Side-chain swaps in a nanobody against an archaeal helix-turn-helix protein

The target is a helix-turn-helix domain-containing protein from Methanomassiliicoccales.

Target sequence: MIPVADLRFMDYAFLVWYMEENVGLTYKEARVILRDIRGESVSDLAELFGCTTQAIHNFDRKAIRKLIESGILQSLET

Starting nanobody, numbered sequentially rather than by an antibody scheme: QVQLQESGGGLVQAGDSLRLSCAASGRTSSIEAVGWFRQAPGKEREFVAGILWNGGNTHYADFVKGRFTISRDNVKNTVYLQMNSLKPEDTAVYYCAALVRSTGPTYLGLELYWGQGTQVTVSS

All structures and binding outcomes here are computational predictions, and none was measured in an assay.

1. Y107S, L110D and Y113M together had a strongly unfavorable predicted effect on binding. In the starting CDR3, Tyr107 lay against target Leu7 and Ile37 and hydrogen-bonded to the Ile33 backbone, while Leu110 met target Ile72. Binder Tyr113 had no regular partner. The variant could not be placed reliably, perhaps because serine and aspartate suited those greasy surfaces poorly.

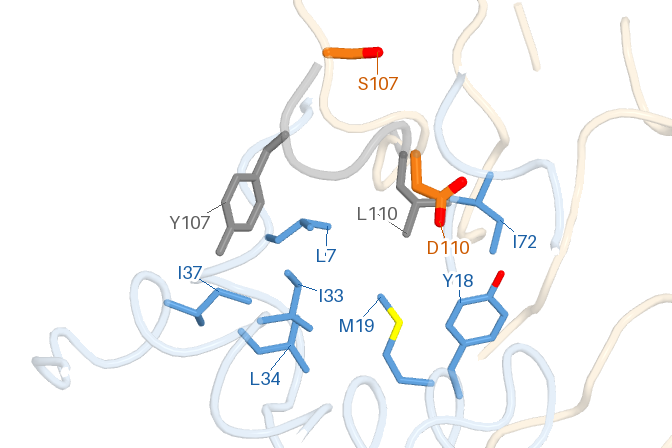
Y107S and L110D overlaid on the earlier pose near target Leu7, Ile33, Ile37 and Ile72, with old side chains gray, new ones orange and target residues blue. Each close-up shows one of several predicted models, with close polar atoms joined by dashes; the description keeps to bonds found in a majority of the models.

2. The I51L, N57Y, L108F form was predicted to grip the target far less tightly. Binder Ile51 had only grazed target Trp17, but Asn57 had hydrogen-bonded to target Glu21 and Leu108 had rested on target Ile33. Two added rings may have crowded the interface, though no dependable pose emerged to show it.

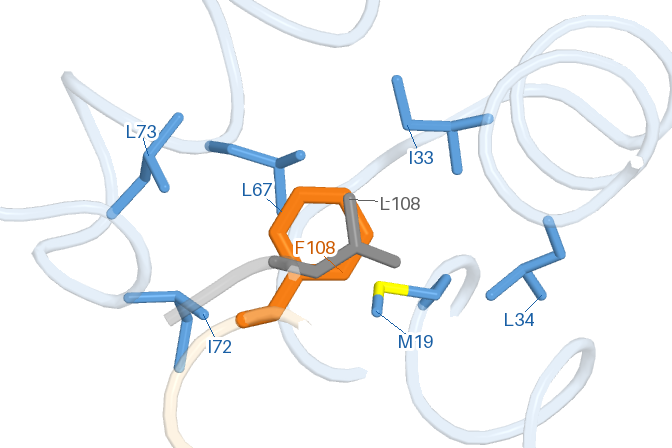
L108F near target Met19, Ile33 and Leu34.

3. V100A, T106S and L112A brought a large gain in predicted affinity and became the incumbent. Binder Leu112 had pressed on target Asp6, Leu7 and Met10, which Ala112 merely brushed. Meanwhile binder Leu99 picked up target Met10 and Phe14, and Trp114 also reached Met10. Binder position 100 stayed out of steady contact, and Ser106 just skimmed target Ile2. Trimming 112 plausibly let its neighbors settle closer, although no swap was isolated.

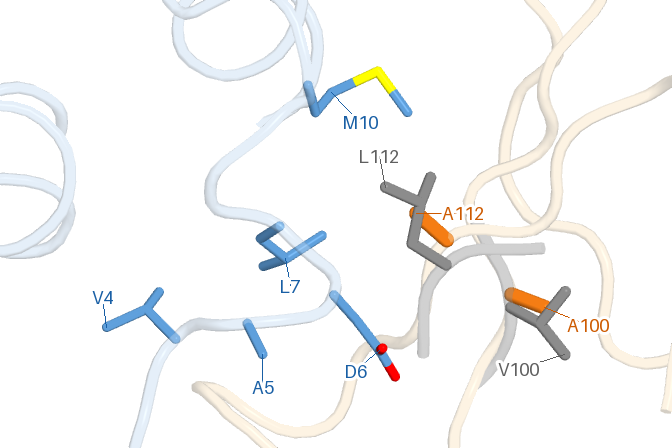
L112A and V100A, with target Asp6, Leu7 and Met10.

4. Set against the incumbent, E32Y, A97F and G109W gave far inferior predicted binding. Binder Glu32 had hydrogen-bonded to target Tyr18 and Asn22, Ala97 had sat against target Met10, and Gly109 had passed lightly over target Ile72 and Leu73. With no trustworthy pose, I can only suspect that three aromatics needed more room than was available.

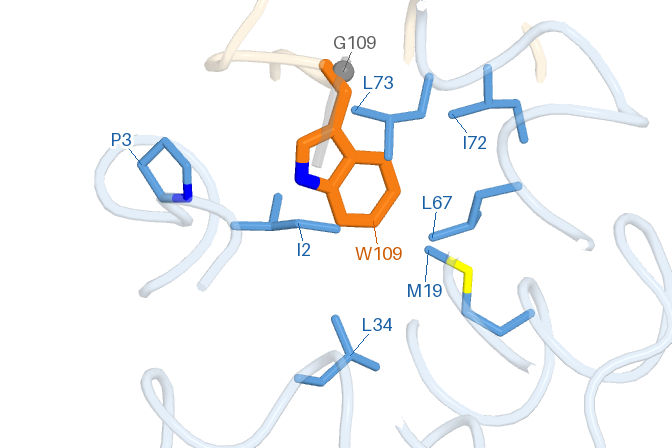
G109W near target Leu67, Ile72 and Leu73.

5. G50T, A97N and L108I amounted to a probable severe impairment in the model. Binder Gly50 had lain at the edge of target Phe14 and Trp17, with Ala97 on target Met10 and Leu108 on target Ile33. Again no reliable pose was found. Asparagine would bring a polar amide to a methionine, and threonine and isoleucine both branch close to the backbone, so any of the three might have fitted badly.

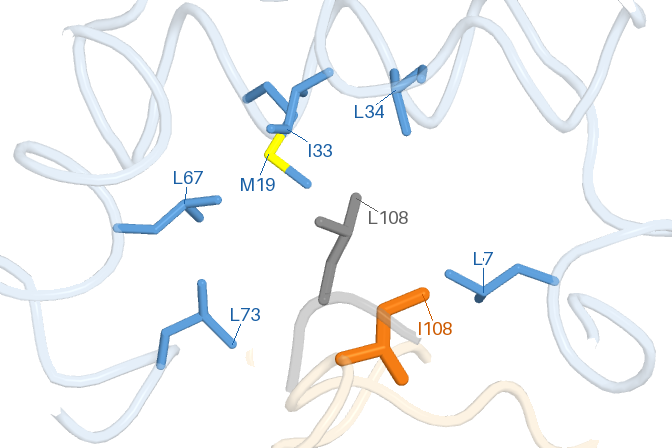
L108I overlaid on the earlier pose near target Leu7, Ile33 and Leu34.

6. The predicted effect of N57S, E111K and A112D was unfavorable. Binder Ser57 lacked the asparagine's hydrogen bond to target Glu21, and Lys111, like the glutamate, found no steady partner. Binder Asp112 leaned on target Met10, while Leu99 lost target Phe14. A carboxylate beside a nonpolar side chain is costly to desolvate, which may have contributed.

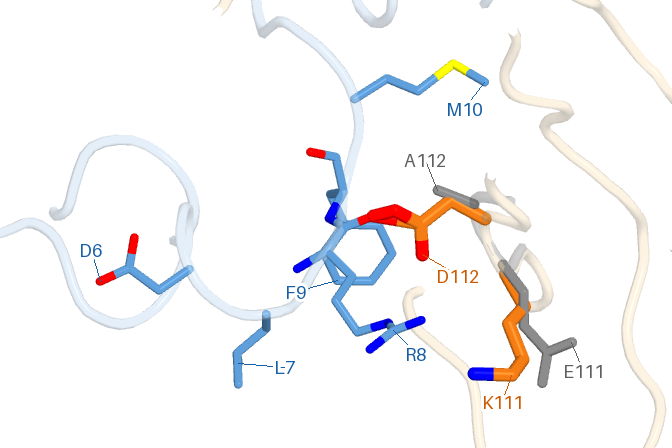
A112D and E111K, with target Asp6, Leu7 and Met10.

7. With T58I, Y107F and L108S, the binder was expected to hold the target less tightly. Binder Phe107 gave up the tyrosine's contacts with target Val4, Leu7 and Ile37, plus its bond to the Ile33 backbone, and only grazed Pro3. Binder Ser108 left target Ile33 for glancing contacts with Pro3, Ile72 and Leu73. Position 58 still skimmed target Trp17, so the loop's lost anchorage seemed the likelier cause.

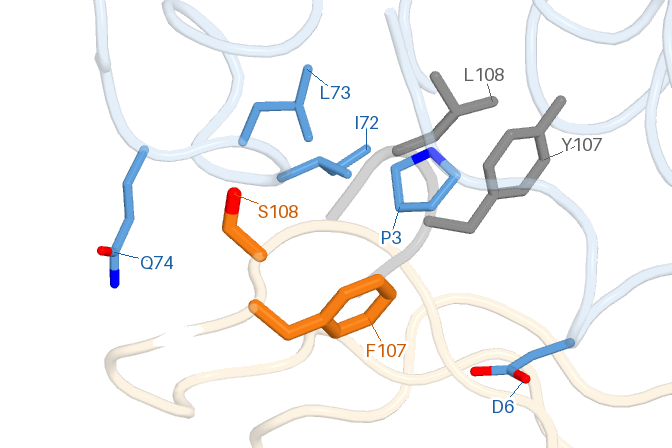
Y107F and L108S near target Pro3, Ile72 and Leu73, with the old binder overlaid on the new pose.

8. A33S, V34L and L110M led to a large loss of predicted affinity. Binder Ser33 still met target Tyr18, and Leu34 still brushed target Phe14. Binder Met110 kept the leucine's contacts with target Tyr18 and Ile72 and added Leu7, while Tyr107 gained target Asp36. These contacts did not explain the drop.

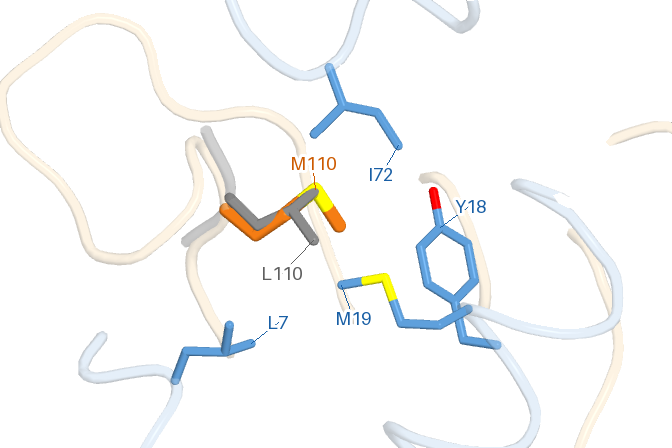
L110M with target Leu7, Tyr18 and Ile72.

9. A33V, Y107F and L108R were inferior to the incumbent in computed binding. Binder Val33 extended its reach from target Tyr18 to Phe14 and Trp17. Binder Phe107 stayed on target Leu7 and Ile37 but had no hydroxyl for the Ile33 backbone. Binder Arg108 bonded to that backbone instead, at the price of lying near target Arg35. Charge repulsion may have offset the added packing.

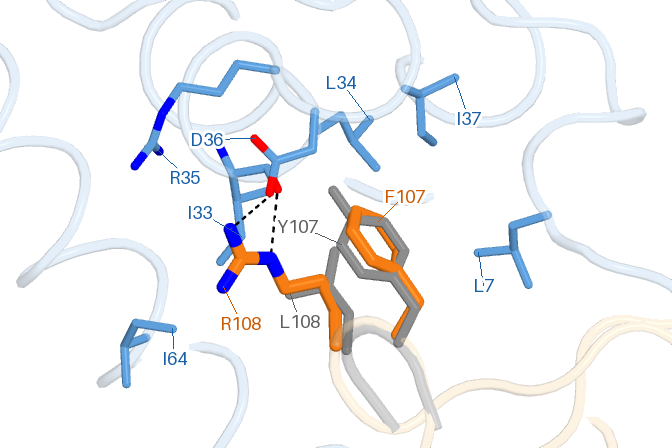
Y107F and L108R with target Leu7, Ile33, Arg35 and Ile37.

10. T58S, Y107R and G109N were a probable wash in the model, so the incumbent stayed. Binder Arg107 left the tyrosine's site for target Leu73, Gln74 and Leu76, hydrogen-bonding to the Gln74 backbone. Binder Asn109 made bonds that glycine had not, to target Gly71, Ile72 and Gln74, and position 58 still skimmed target Trp17. The new polar network apparently compensated for the losses, which included binder Leu108 on target Ile33 and Leu52 on target Asn22.

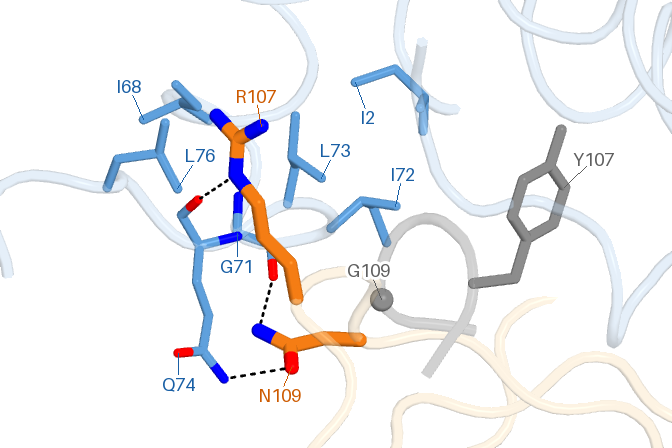
Y107R and G109N near target Gly71, Ile72, Gln74 and Leu76, with the old binder overlaid on the new pose.

11. I51V, A97L and L110V were predicted to be very unfavorable for binding. Binder Val110 hardly reached target Tyr18 and Ile72, where leucine had fitted snugly. Binder Leu97 added target Phe14 to the alanine's Met10 contact, Leu108 gained target Met19, and position 51 remained marginal. A poorer fit at 110 or excess bulk at 97 could each have been responsible.

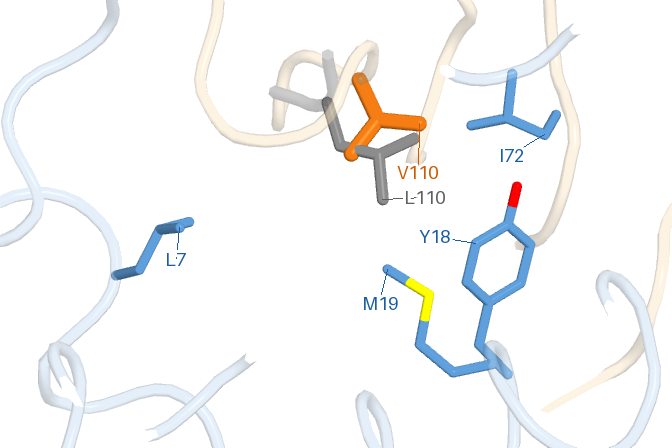
L110V with target Leu7, Tyr18 and Ile72.

12. The S29F, G55S, P105Y form was predicted to grip more tightly and became the incumbent. None of these binder positions touched the target steadily, before or after. Elsewhere, binder Ala112 closed up on target Leu7, and Asn57 lost its bond to target Glu21. Altered loop conformations might have helped, but the contacts offered no clear explanation.

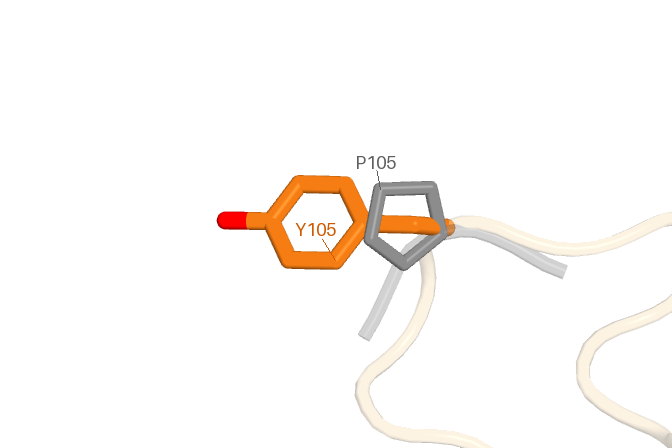
P105Y, with no target residue close enough to draw.

13. N54S, T103S and A112G left predicted affinity about level, and the incumbent was kept. Binder Ala112 had been touching target Leu7 and Met10 and sharing a backbone hydrogen bond with Ala5, whereas Gly112 only skimmed that stretch. Binder Phe37 lost target Met10, Ser54 grazed target Asn22, and position 103 stayed clear. This suggested that smallness mattered more at 112 than the methyl's own contacts.

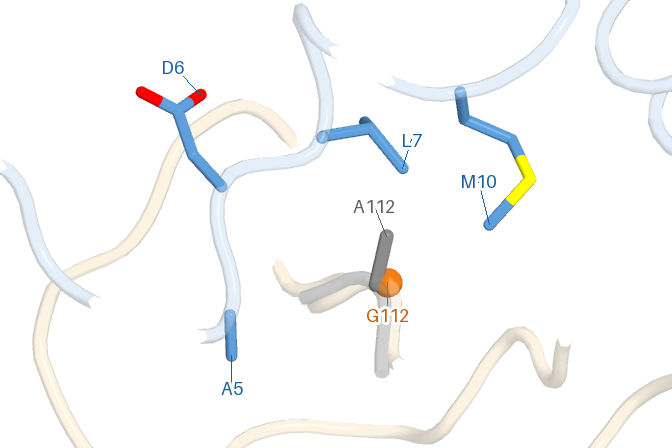
A112G with target Ala5, Asp6, Leu7 and Met10.

14. Compared with the incumbent, N57T, T103S and E111K had inferior predicted binding. Binder positions 57 and 111 remained peripheral, and 103 made no steady contact. The larger changes were indirect: binder Leu99 lost target Phe14, and Leu110 lost target Leu7 and Tyr18. That apparently outweighed new contacts from binder Phe47 to target Asp11 and from Tyr107 to target Val4.

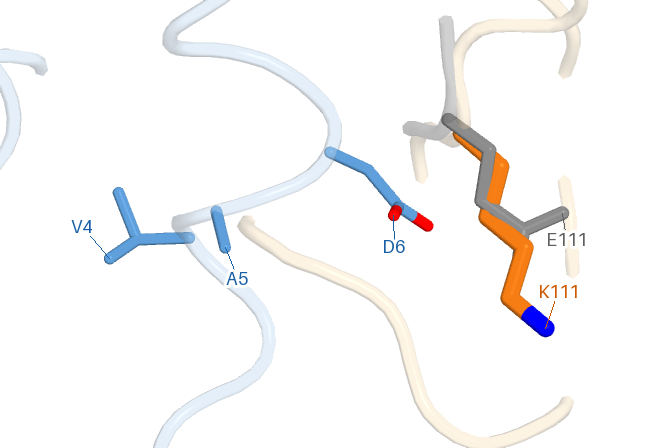
E111K near target Val4, Ala5 and Asp6.

15. G50P, L52R and Y107F were modelled as a probable impairment. Binder Pro50 met target Phe14 and Trp17 more fully than glycine had. However, binder Arg52 kept only target Asn22, now hydrogen-bonded, and surrendered the leucine's contacts with Trp17, Tyr18 and Glu21. Binder Phe107 again lacked the bond to target Ile33. Those losses seemed to outweigh small gains elsewhere.

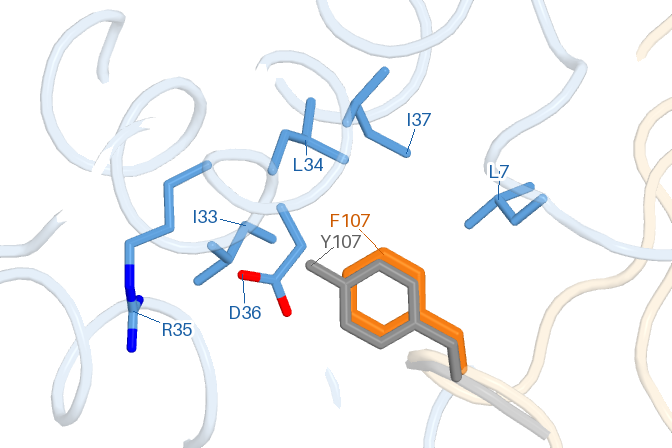
Y107F with target Leu7, Ile33 and Ile37.

16. For E32L, L52Y and T58D, the computed effect on binding was strongly unfavorable. Leucine could not reproduce binder Glu32's hydrogen bonds to target Tyr18 and Asn22, and tyrosine may have been too large for binder Leu52's place beside them. Binder Thr58 had only brushed target Trp17. No credible pose was available to check these explanations.

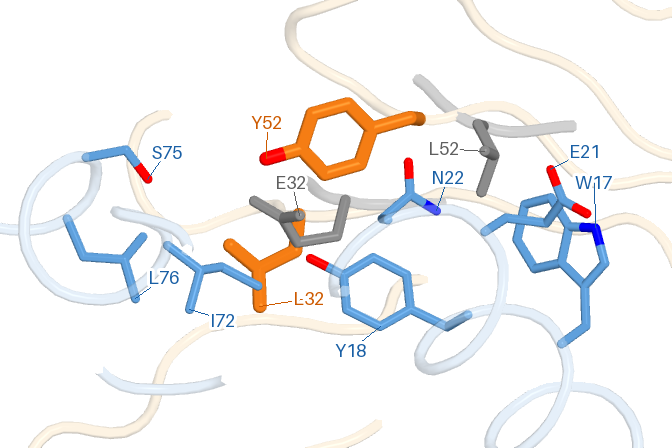
L52Y and E32L near target Trp17, Tyr18, Glu21 and Asn22.

17. The F29S, A100V, A112L form, which restored three starting residues, was predicted to bind far less tightly. Binder Leu112 kept target Met10 but lost Leu7 and the backbone bond to Ala5. Binder Leu99 came away from target Met10 and Phe14, and Leu110 from target Tyr18. Positions 29 and 100 still lacked steady contacts. This mirrored variant 3 and supported the idea that bulk at 112 held the loop off the target.

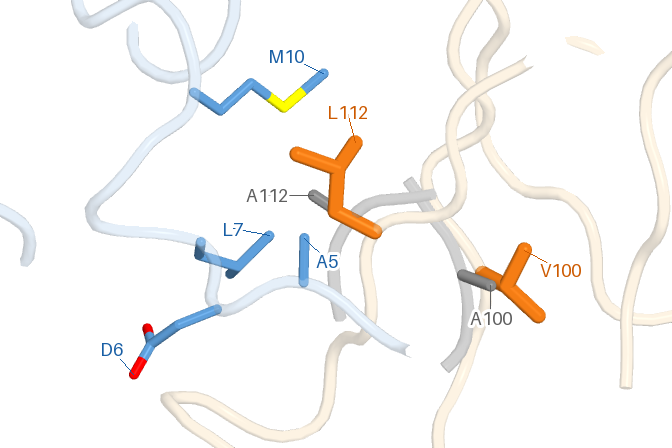
A112L and A100V, with target Ala5, Leu7 and Met10.

The best design overall was variant 12, carrying S29F, G55S, V100A, P105Y, T106S and L112A. Its predicted binding was far better than the starting nanobody's, with moderate confidence in the modelled interface.

Final sequence: QVQLQESGGGLVQAGDSLRLSCAASGRTFSIEAVGWFRQAPGKEREFVAGILWNSGNTHYADFVKGRFTISRDNVKNTVYLQMNSLKPEDTAVYYCAALARSTGYSYLGLEAYWGQGTQVTVSS

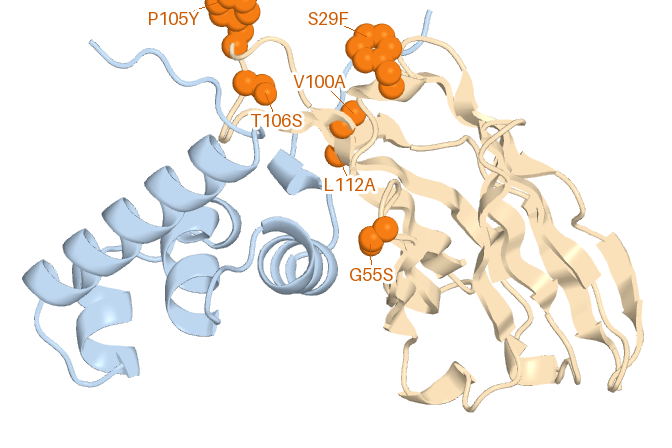
The whole final complex, with the target pale blue, the binder pale orange and side chains that differ from the start as orange spheres.

Since swaps always came in threes, advice on single positions is inference. The predictions favor nonpolar coverage of target Leu7, Met10, Phe14, Trp17, Tyr18, Ile33 and Ile72. On the binder, that means leucines at 52, 99, 108 and 110, backed by framework Phe37, Phe47 and Trp114. They also favor small residues at 33, 50, 97 and 112, with alanine or glycine serving about equally at 112.

The favored polar anchors are binder Glu32, bonded to target Tyr18 and Asn22, and Tyr107, bonded to the target Ile33 backbone. Every variant with Phe107 fared worse, although Arg107 with Asn109 offered a comparable alternative around target Gln74. The predictions argue against leucine or aspartate at binder 112, larger residues at 97, lysine at 111 and positive charge beside target Arg35. Extra contacts alone were no guarantee of better predicted binding.